# Nanobody variants against a Sphingomonas DUF6894 protein

The starting design is a 116-residue nanobody that sits across helical and strand residues of its target, a DUF6894 domain-containing protein from Sphingomonas. All structures and binding effects described here are computed, not measured in a laboratory.

Target sequence: MQRYFFNVRDGASYLDAVGQEFASLADARAAAVRYAADVMRDETAALLSGEDWRVELVNEHGTIVFSIVVFTFAP

Starting design: QLQLVESGGGLVQAGGSMRLSCAASGTISSYDVGWHRQAPGKQRELVAKIIFVFTGYDDSVKGRFTISRDNTKNTVYLQMNSLKVEDTAVYYCAAIRPLRPDEKYWGQGTQVTVSS

Modelled complex:
């Protein structure tokens, strides 16, 4: 089991102080994808008016090991 | 405008159990929710959180505390087992949206005192 942290960044930072343990990096990456999907579903107004944002998956050593970056454009 | 009210705190002997509840005035299913604690003279620290489908725990409480959420009752729980004197603190529940971190909602807190 290794611990991974799920940080959200969009100009401001929402840092994960406790993290969650996973059996593998693959499982942690899948969790990051699902978290990003939940954020997109639940924060529609913020997304429509907000800046680009990302979910960063960070390991116990402080290394970013996976990121999901979301861009929105209104041409 | 979301209001959070904690209950369930009190005095308990070391090794005992206690369940905290946090009732919300509205829908909490779209929030990251968590429990923080603050011992006298110390900074408030996050001990447990739910980020949508995942839970996370501070190492000091892992295996002893369980956070849960009942979205139909708009209520967050903290089940605390195997309590230690070091767990003595005021416990606060919090709700935050990931893309609006400035818009945090806090309860008033409930005192948990663990005697040896």
């Amino acid at each position: 089991m290794q611990r991974y942290f799920f940080n959200v960044r969009d100009g401001a930072s929402y840092l994960d102080a406790v993290g969650q343990e996973f059996a593998s990096l693959a499982d942690a990456r899948a969790a990051a994808v699902r978290y990003a999907a939940d954020v997109m579903r639940d924060e529609t107004a913020a997304l429509l008016s907000g800046e680009d944002w990302r979910v960063e998956l960070v390991n116990e050593h402080g290394t970013i090991v996976f990121s999901i970056v979301v861009f929105t454009f209104a041409p | 405008q979301l209001q959070l009210v904690e209950s369930g705190g009190g005095l308990v002997q070391a090794g005992g159990s206690m369940r905290l509840s946090c009732a919300a005035s509205g829908t909490i299913s779209s929030y990251d929710v968590g429990w923080h604690r603050q011992a006298p003279g110390k900074q408030r620290e996050l001990v447990a959180k739910i980020i949508f489908v995942f839970t996370g725990y501070d190492d000091s409480v892992k295996g002893r505390f369980t956070i849960s959420r009942d979205n139909t009752k708009n209520t967050v729980y903290l089940q605390m087992n195997s309590l230690k004197v070091e767990d003595t603190a005021v416990y606060y529940c919090a709700a935050i949206r990931p893309l609006r971190p400035d818009e945090k909602y806090w309860g008033q807190g409930t005192q948990v005192t663990v005697s040896s």

Numbering is sequential along each chain and follows no antibody scheme. The binder's CDR2 lies against helical target residues from Ala31 to Asp38, while CDR1 meets Tyr14, Tyr35 and Asp42. CDR3 sets Pro98 and Leu99 against a largely hydrophobic patch around target Val39. Binder Lys49, Asp59 and Lys62 form salt bridges with target Asp16, Arg3 and Glu21, respectively. Each design is compared with its parent, the best design up to that point.

## T55I

The predicted effect of T55I is a much looser hold on the target. In the parent, CDR2 Thr55 only grazes target Gly19 and Gln20, and the variant cannot be placed reliably. Such light contacts do not explain so large a loss.

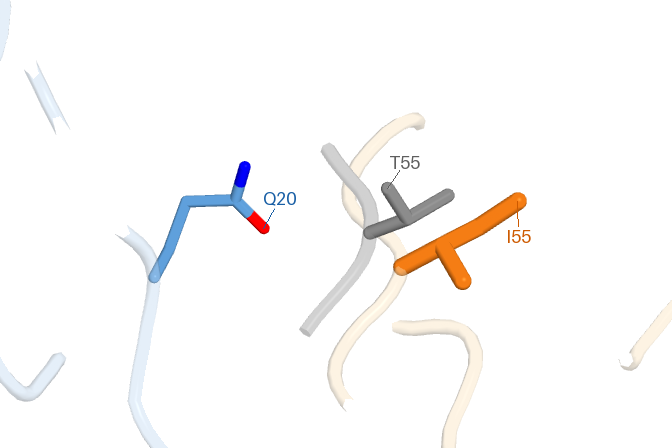
T55I beside target Gln20, with the old side chain in gray, the new one in orange and the target in blue. Each close-up shows one of several predicted models, with close polar atoms joined by dashes; the text follows the consensus of the predictions, so the two can differ.

## L99I

The L99I variant is expected to lose much of its affinity. CDR3 Leu99 rests against target Asp10, Val39, Glu43, Ala46 and Trp53, with a backbone hydrogen bond to Glu43. Isoleucine yields no dependable pose, perhaps because branching nearer the backbone fits this site poorly.

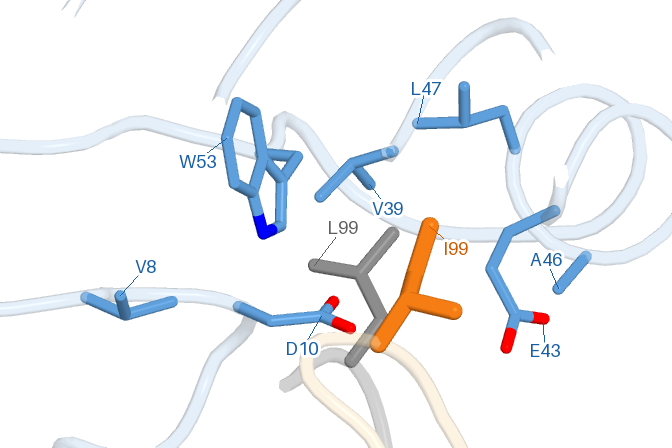
L99I among target Val8, Asp10, Val39, Glu43, Ala46, Leu47 and Trp53.

## D32N

When D32N is modeled, the complex is strongly destabilized. CDR1 Asp32 lies against target Tyr14 and Tyr35 and hydrogen-bonds to both. The variant's placement is uncertain, but a neutral amide is probably a weaker acceptor for the tyrosine hydroxyls than a carboxylate.

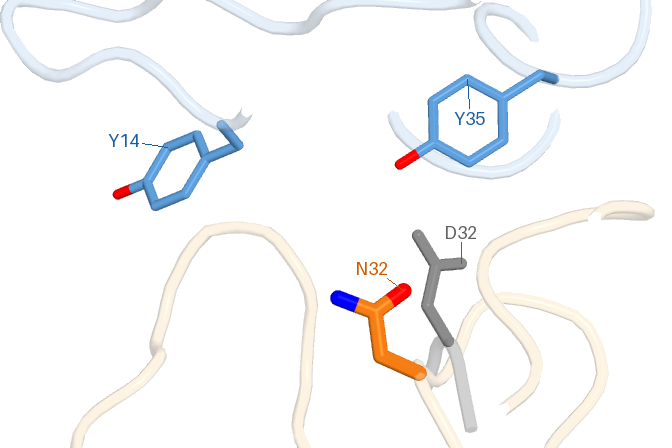
D32N with target Tyr14 and Tyr35.

## G56Q

With G56Q, the computed hold is far looser. CDR2 Gly56 skims target Val18, Gly19 and Gln20, whereas the glutamine design has no well-defined position. There may be too little room for a side chain, or the backbone may need glycine's flexibility.

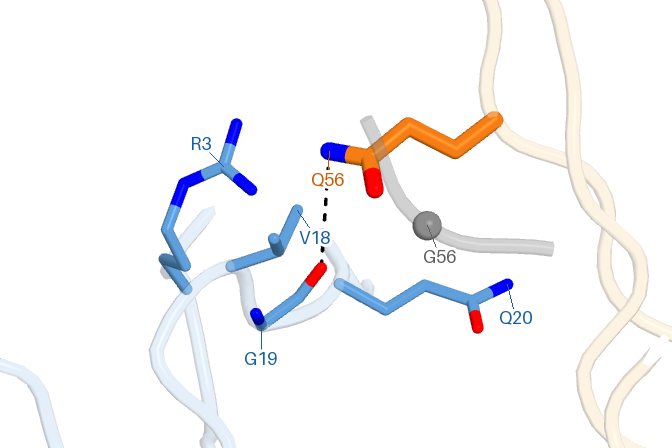
G56Q near target Arg3, Val18, Gly19 and Gln20.

## F54K

The F54K variant is predicted to lose affinity sharply. CDR2 Phe54 leans on helical target residues Ala31 and Arg34. Lysine gives no trustworthy pose, plausibly because it removes the aromatic surface and brings a positive charge toward Arg34.

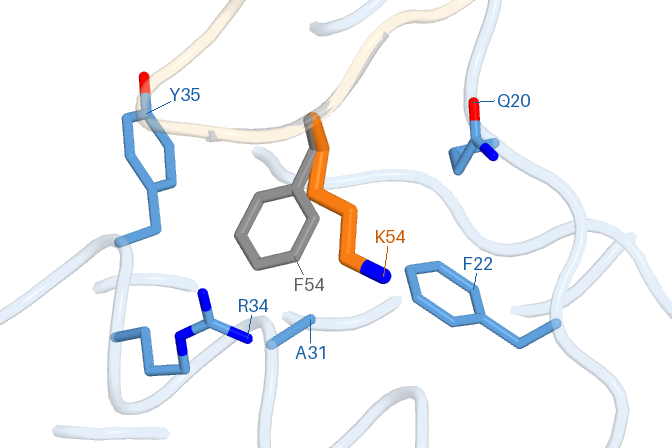
F54K laid onto the parent's pose, with target Gln20, Phe22, Ala31, Arg34 and Tyr35.

## L99K

Modeling L99K greatly destabilizes the complex. Leucine's contacts with target Val39, Ala46 and Trp53 give way to an uncertain arrangement. Although target Asp10 and Glu43 border the site, they apparently cannot compensate for putting a charge against its nonpolar part.

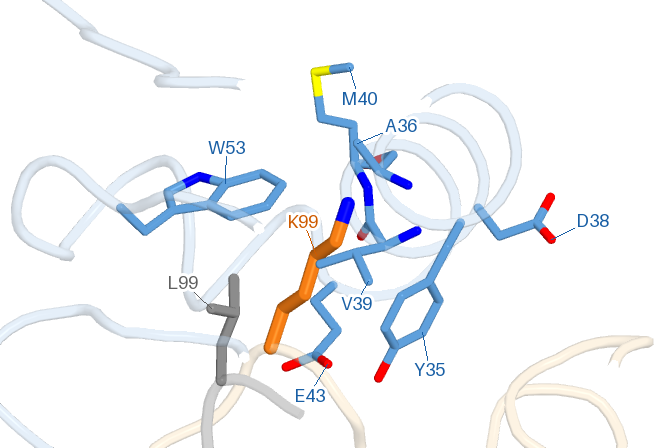
L99K laid onto the parent's pose, with target residues including Tyr35, Val39, Glu43 and Trp53.

## D58Y

The change D58Y makes the predicted hold much looser. CDR2 Asp58 has only marginal contact with target Val18, and the tyrosine design finds no reliable position. The contacts leave this loss unexplained.

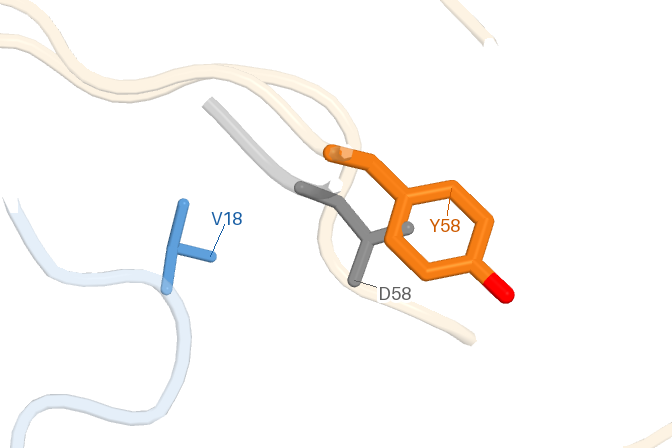
D58Y beside target Val18.

## Y57R

The Y57R variant is expected to bind far more weakly. CDR2 Tyr57 makes a backbone hydrogen bond with target Arg3, and the variant's pose is unresolved. An arginine here might repel Arg3 or support the local backbone less well.

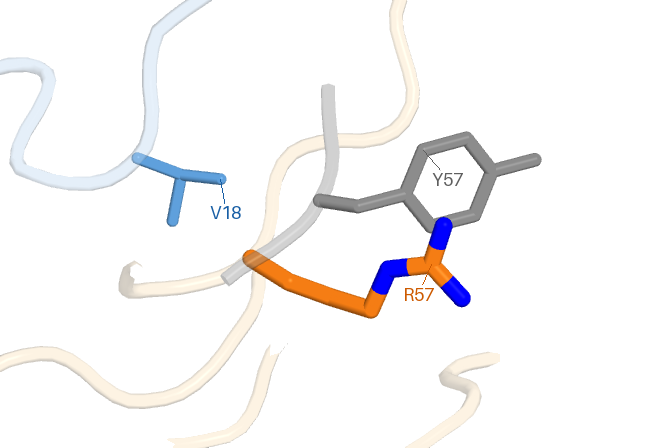
Y57R with target Val18.

## L99V

With L99V, the modeled complex is severely destabilized. Valine gives no dependable pose and is probably too short to fill leucine's place among target Val39, Ala46 and Trp53. Together with L99I, this suggests that shape matters as well as hydrophobicity. The starting design remains the parent.

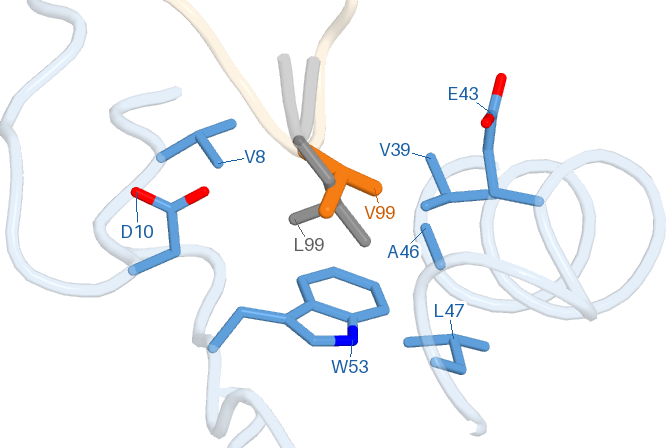
L99V among target Val8, Asp10, Val39, Glu43, Ala46, Leu47 and Trp53.

## F52H

The predicted effect of F52H is a tighter hold. Both rings at this CDR2 position lie against target Asp38, and the polar imidazole may suit that acidic neighbor better. Elsewhere, binder Pro101 gains contact with target Ala12, while binder Ile51 loses contact with target Phe6. F52H is carried forward.

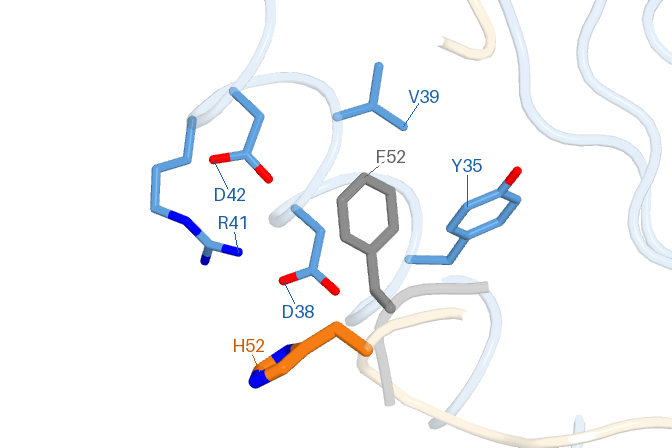
F52H with target Tyr35, Asp38, Val39, Arg41 and Asp42.

## D58F

The D58F variant is predicted to lose affinity relative to the F52H parent. Like aspartate, phenylalanine only brushes target Val18, and binder Pro101 parts from target Ala12. Both aromatic replacements at position 58 fare poorly, possibly because they remove a surface charge for little packing in return.

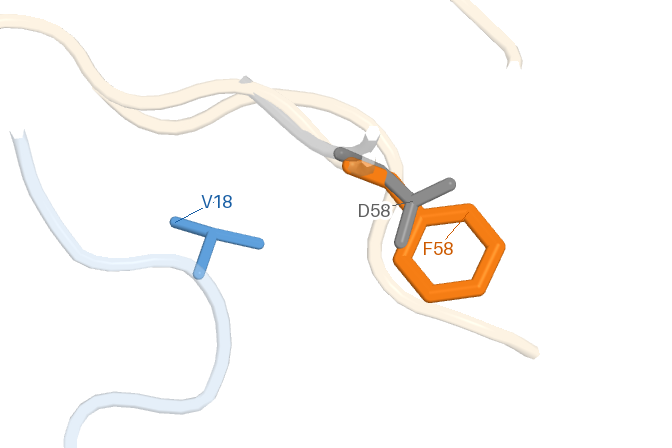
D58F beside target Val18.

## I96P

When I96P is modeled, the complex is greatly destabilized. CDR3 Ile96 sits against target Tyr14, and the proline design cannot be positioned with confidence. Proline restricts the backbone and lacks an amide hydrogen, so it may distort the approach to binder Pro98 and Leu99.

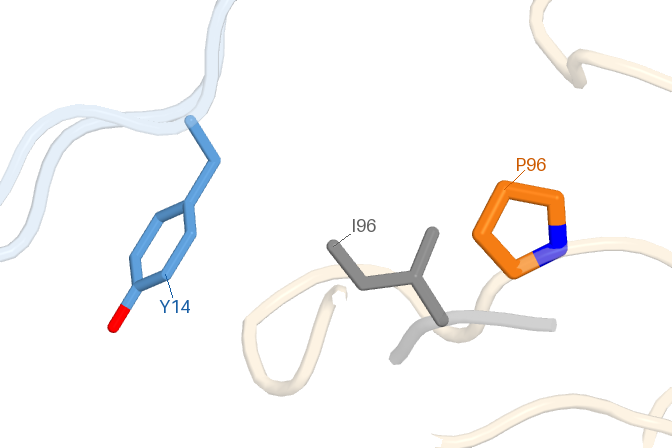
I96P beside target Tyr14.

## P101W

With P101W, the computed hold is looser. CDR3 Pro101 touches target Ala12, whereas tryptophan also reaches Val8, Asp10 and Tyr14 and hydrogen-bonds to Asp10. Binder Gly56 gains a backbone hydrogen bond to target Gln20, and binder Arg97 gains a hydrogen bond to the target's Asp42 backbone and a salt bridge with Glu43.

However, binder Pro98 loses contact with target Val8 and Tyr14, and binder Asp32 loses its hydrogen bond to Tyr14. The large ring seems to displace interactions worth more than those it adds.

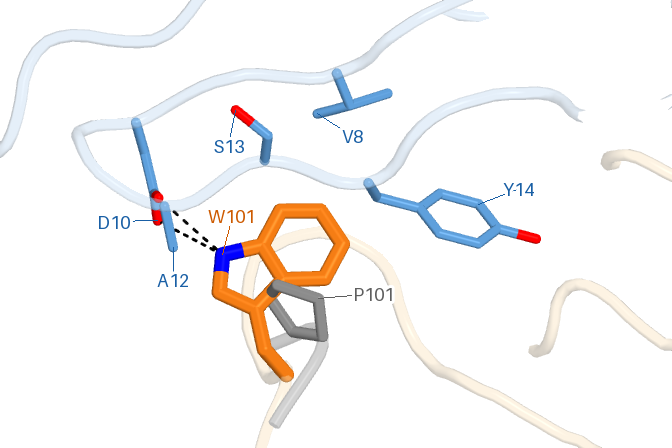
P101W with target Val8, Asp10, Ala12, Ser13 and Tyr14.

## V53E

The V53E variant is expected to gain affinity. CDR2 Val53 scarcely reaches target Arg34, but glutamate lies along it and forms a salt bridge. This pairing appears to outweigh the nearby like charge of target Asp38 and several losses: binder Asp32's hydrogen bond and Pro98's contact with target Tyr35, and binder Leu99's backbone hydrogen bond to target Glu43. F52H/V53E becomes the parent.

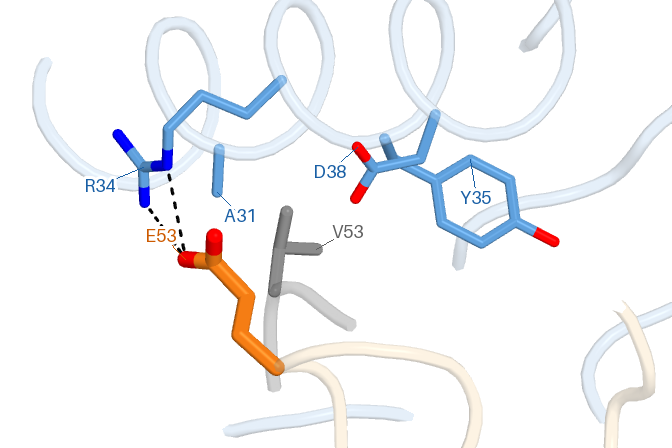
V53E with target Ala31, Arg34, Tyr35 and Asp38.

## E53M

Modeling E53M strongly destabilizes the complex. Methionine gives up the salt bridge with target Arg34 and makes no lasting contact. Binder Phe54 shifts from target Phe6 and Tyr35 to Gln20, although binder Asp32 and Pro98 recover their interactions with Tyr35. Glutamate's advantage over both valine and methionine probably lies in its charge, and Glu53 stays.

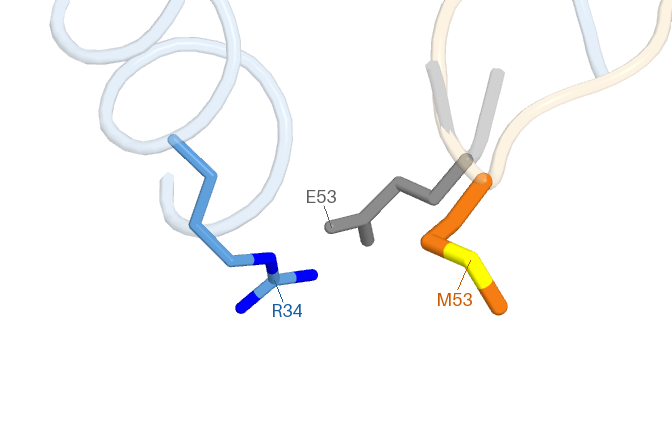
E53M beside target Arg34.

## I51Y

The change I51Y tightens the predicted hold. In the parent, CDR2 Ile51 only grazes target Tyr35. Tyrosine extends across Tyr35, Asp38, Val39 and Asp42, hydrogen-bonding to Asp42 and to the backbone of Asp38 and Val39. Its reach and polar tip likely suit this partly acidic helical face. Binder Leu99 also regains its backbone hydrogen bond to target Glu43, and binder Glu53 is no longer close to target Asp38. I51Y is kept.

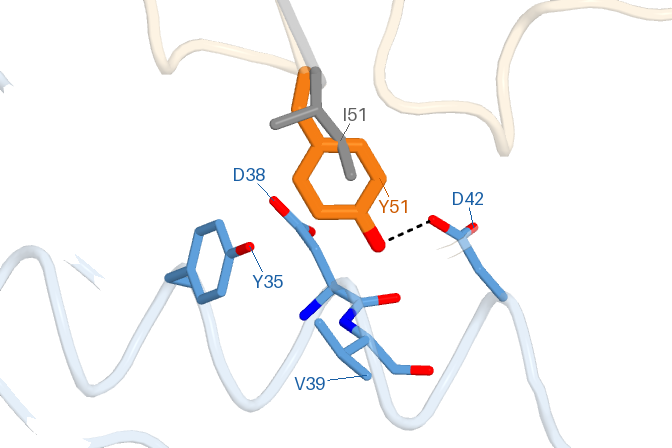
I51Y with target Tyr35, Asp38, Val39 and Asp42.

## I51Y/F52H/V53E

The best design overall carries I51Y/F52H/V53E, all in CDR2. It is predicted to bind far better than the starting design, with a confidently modeled interface.

Final design: QLQLVESGGGLVQAGGSMRLSCAASGTISSYDVGWHRQAPGKQRELVAKIYHEFTGYDDSVKGRFTISRDNTKNTVYLQMNSLKVEDTAVYYCAAIRPLRPDEKYWGQGTQVTVSS

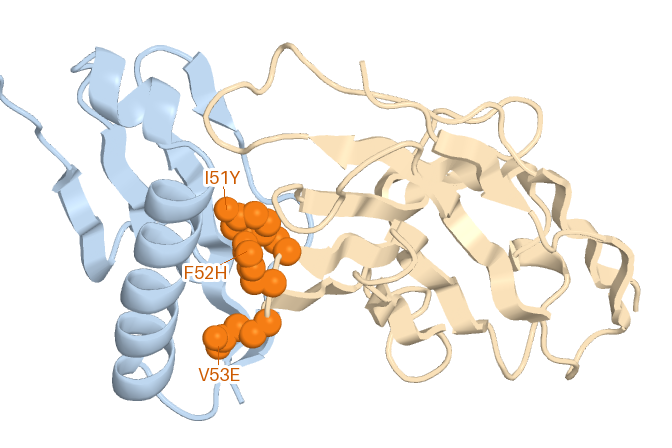
The whole final complex, with the target in pale blue, the binder in pale orange and the I51Y/F52H/V53E side chains as orange spheres.

## What this target wants from a binder

Against the target's helical face, the predictions favor side chains that combine packing with polar interactions: binder Tyr51 and His52 at target Asp38 and Asp42, and a negative charge at position 53 for target Arg34. Beside them, aromatic Phe54 covers target Phe6, Ala31, Arg34 and Tyr35.

They also favor keeping leucine at 99 for the patch around target Val39 and Trp53, and keeping binder Asp32, Ile96 and Pro98 around target Tyr14. The salt bridges from binder Lys49, Asp59 and Lys62 persist, though no change tests them.

The predictions disfavor positive replacements at 54, 57 and 99, beta-branched residues at 99, proline at 96, aromatic rings at 58 and tryptophan at 101, despite its added contacts. Thr55 and Gly56 are preferred to the larger residues tried, so light contact does not mean that a position is free to change.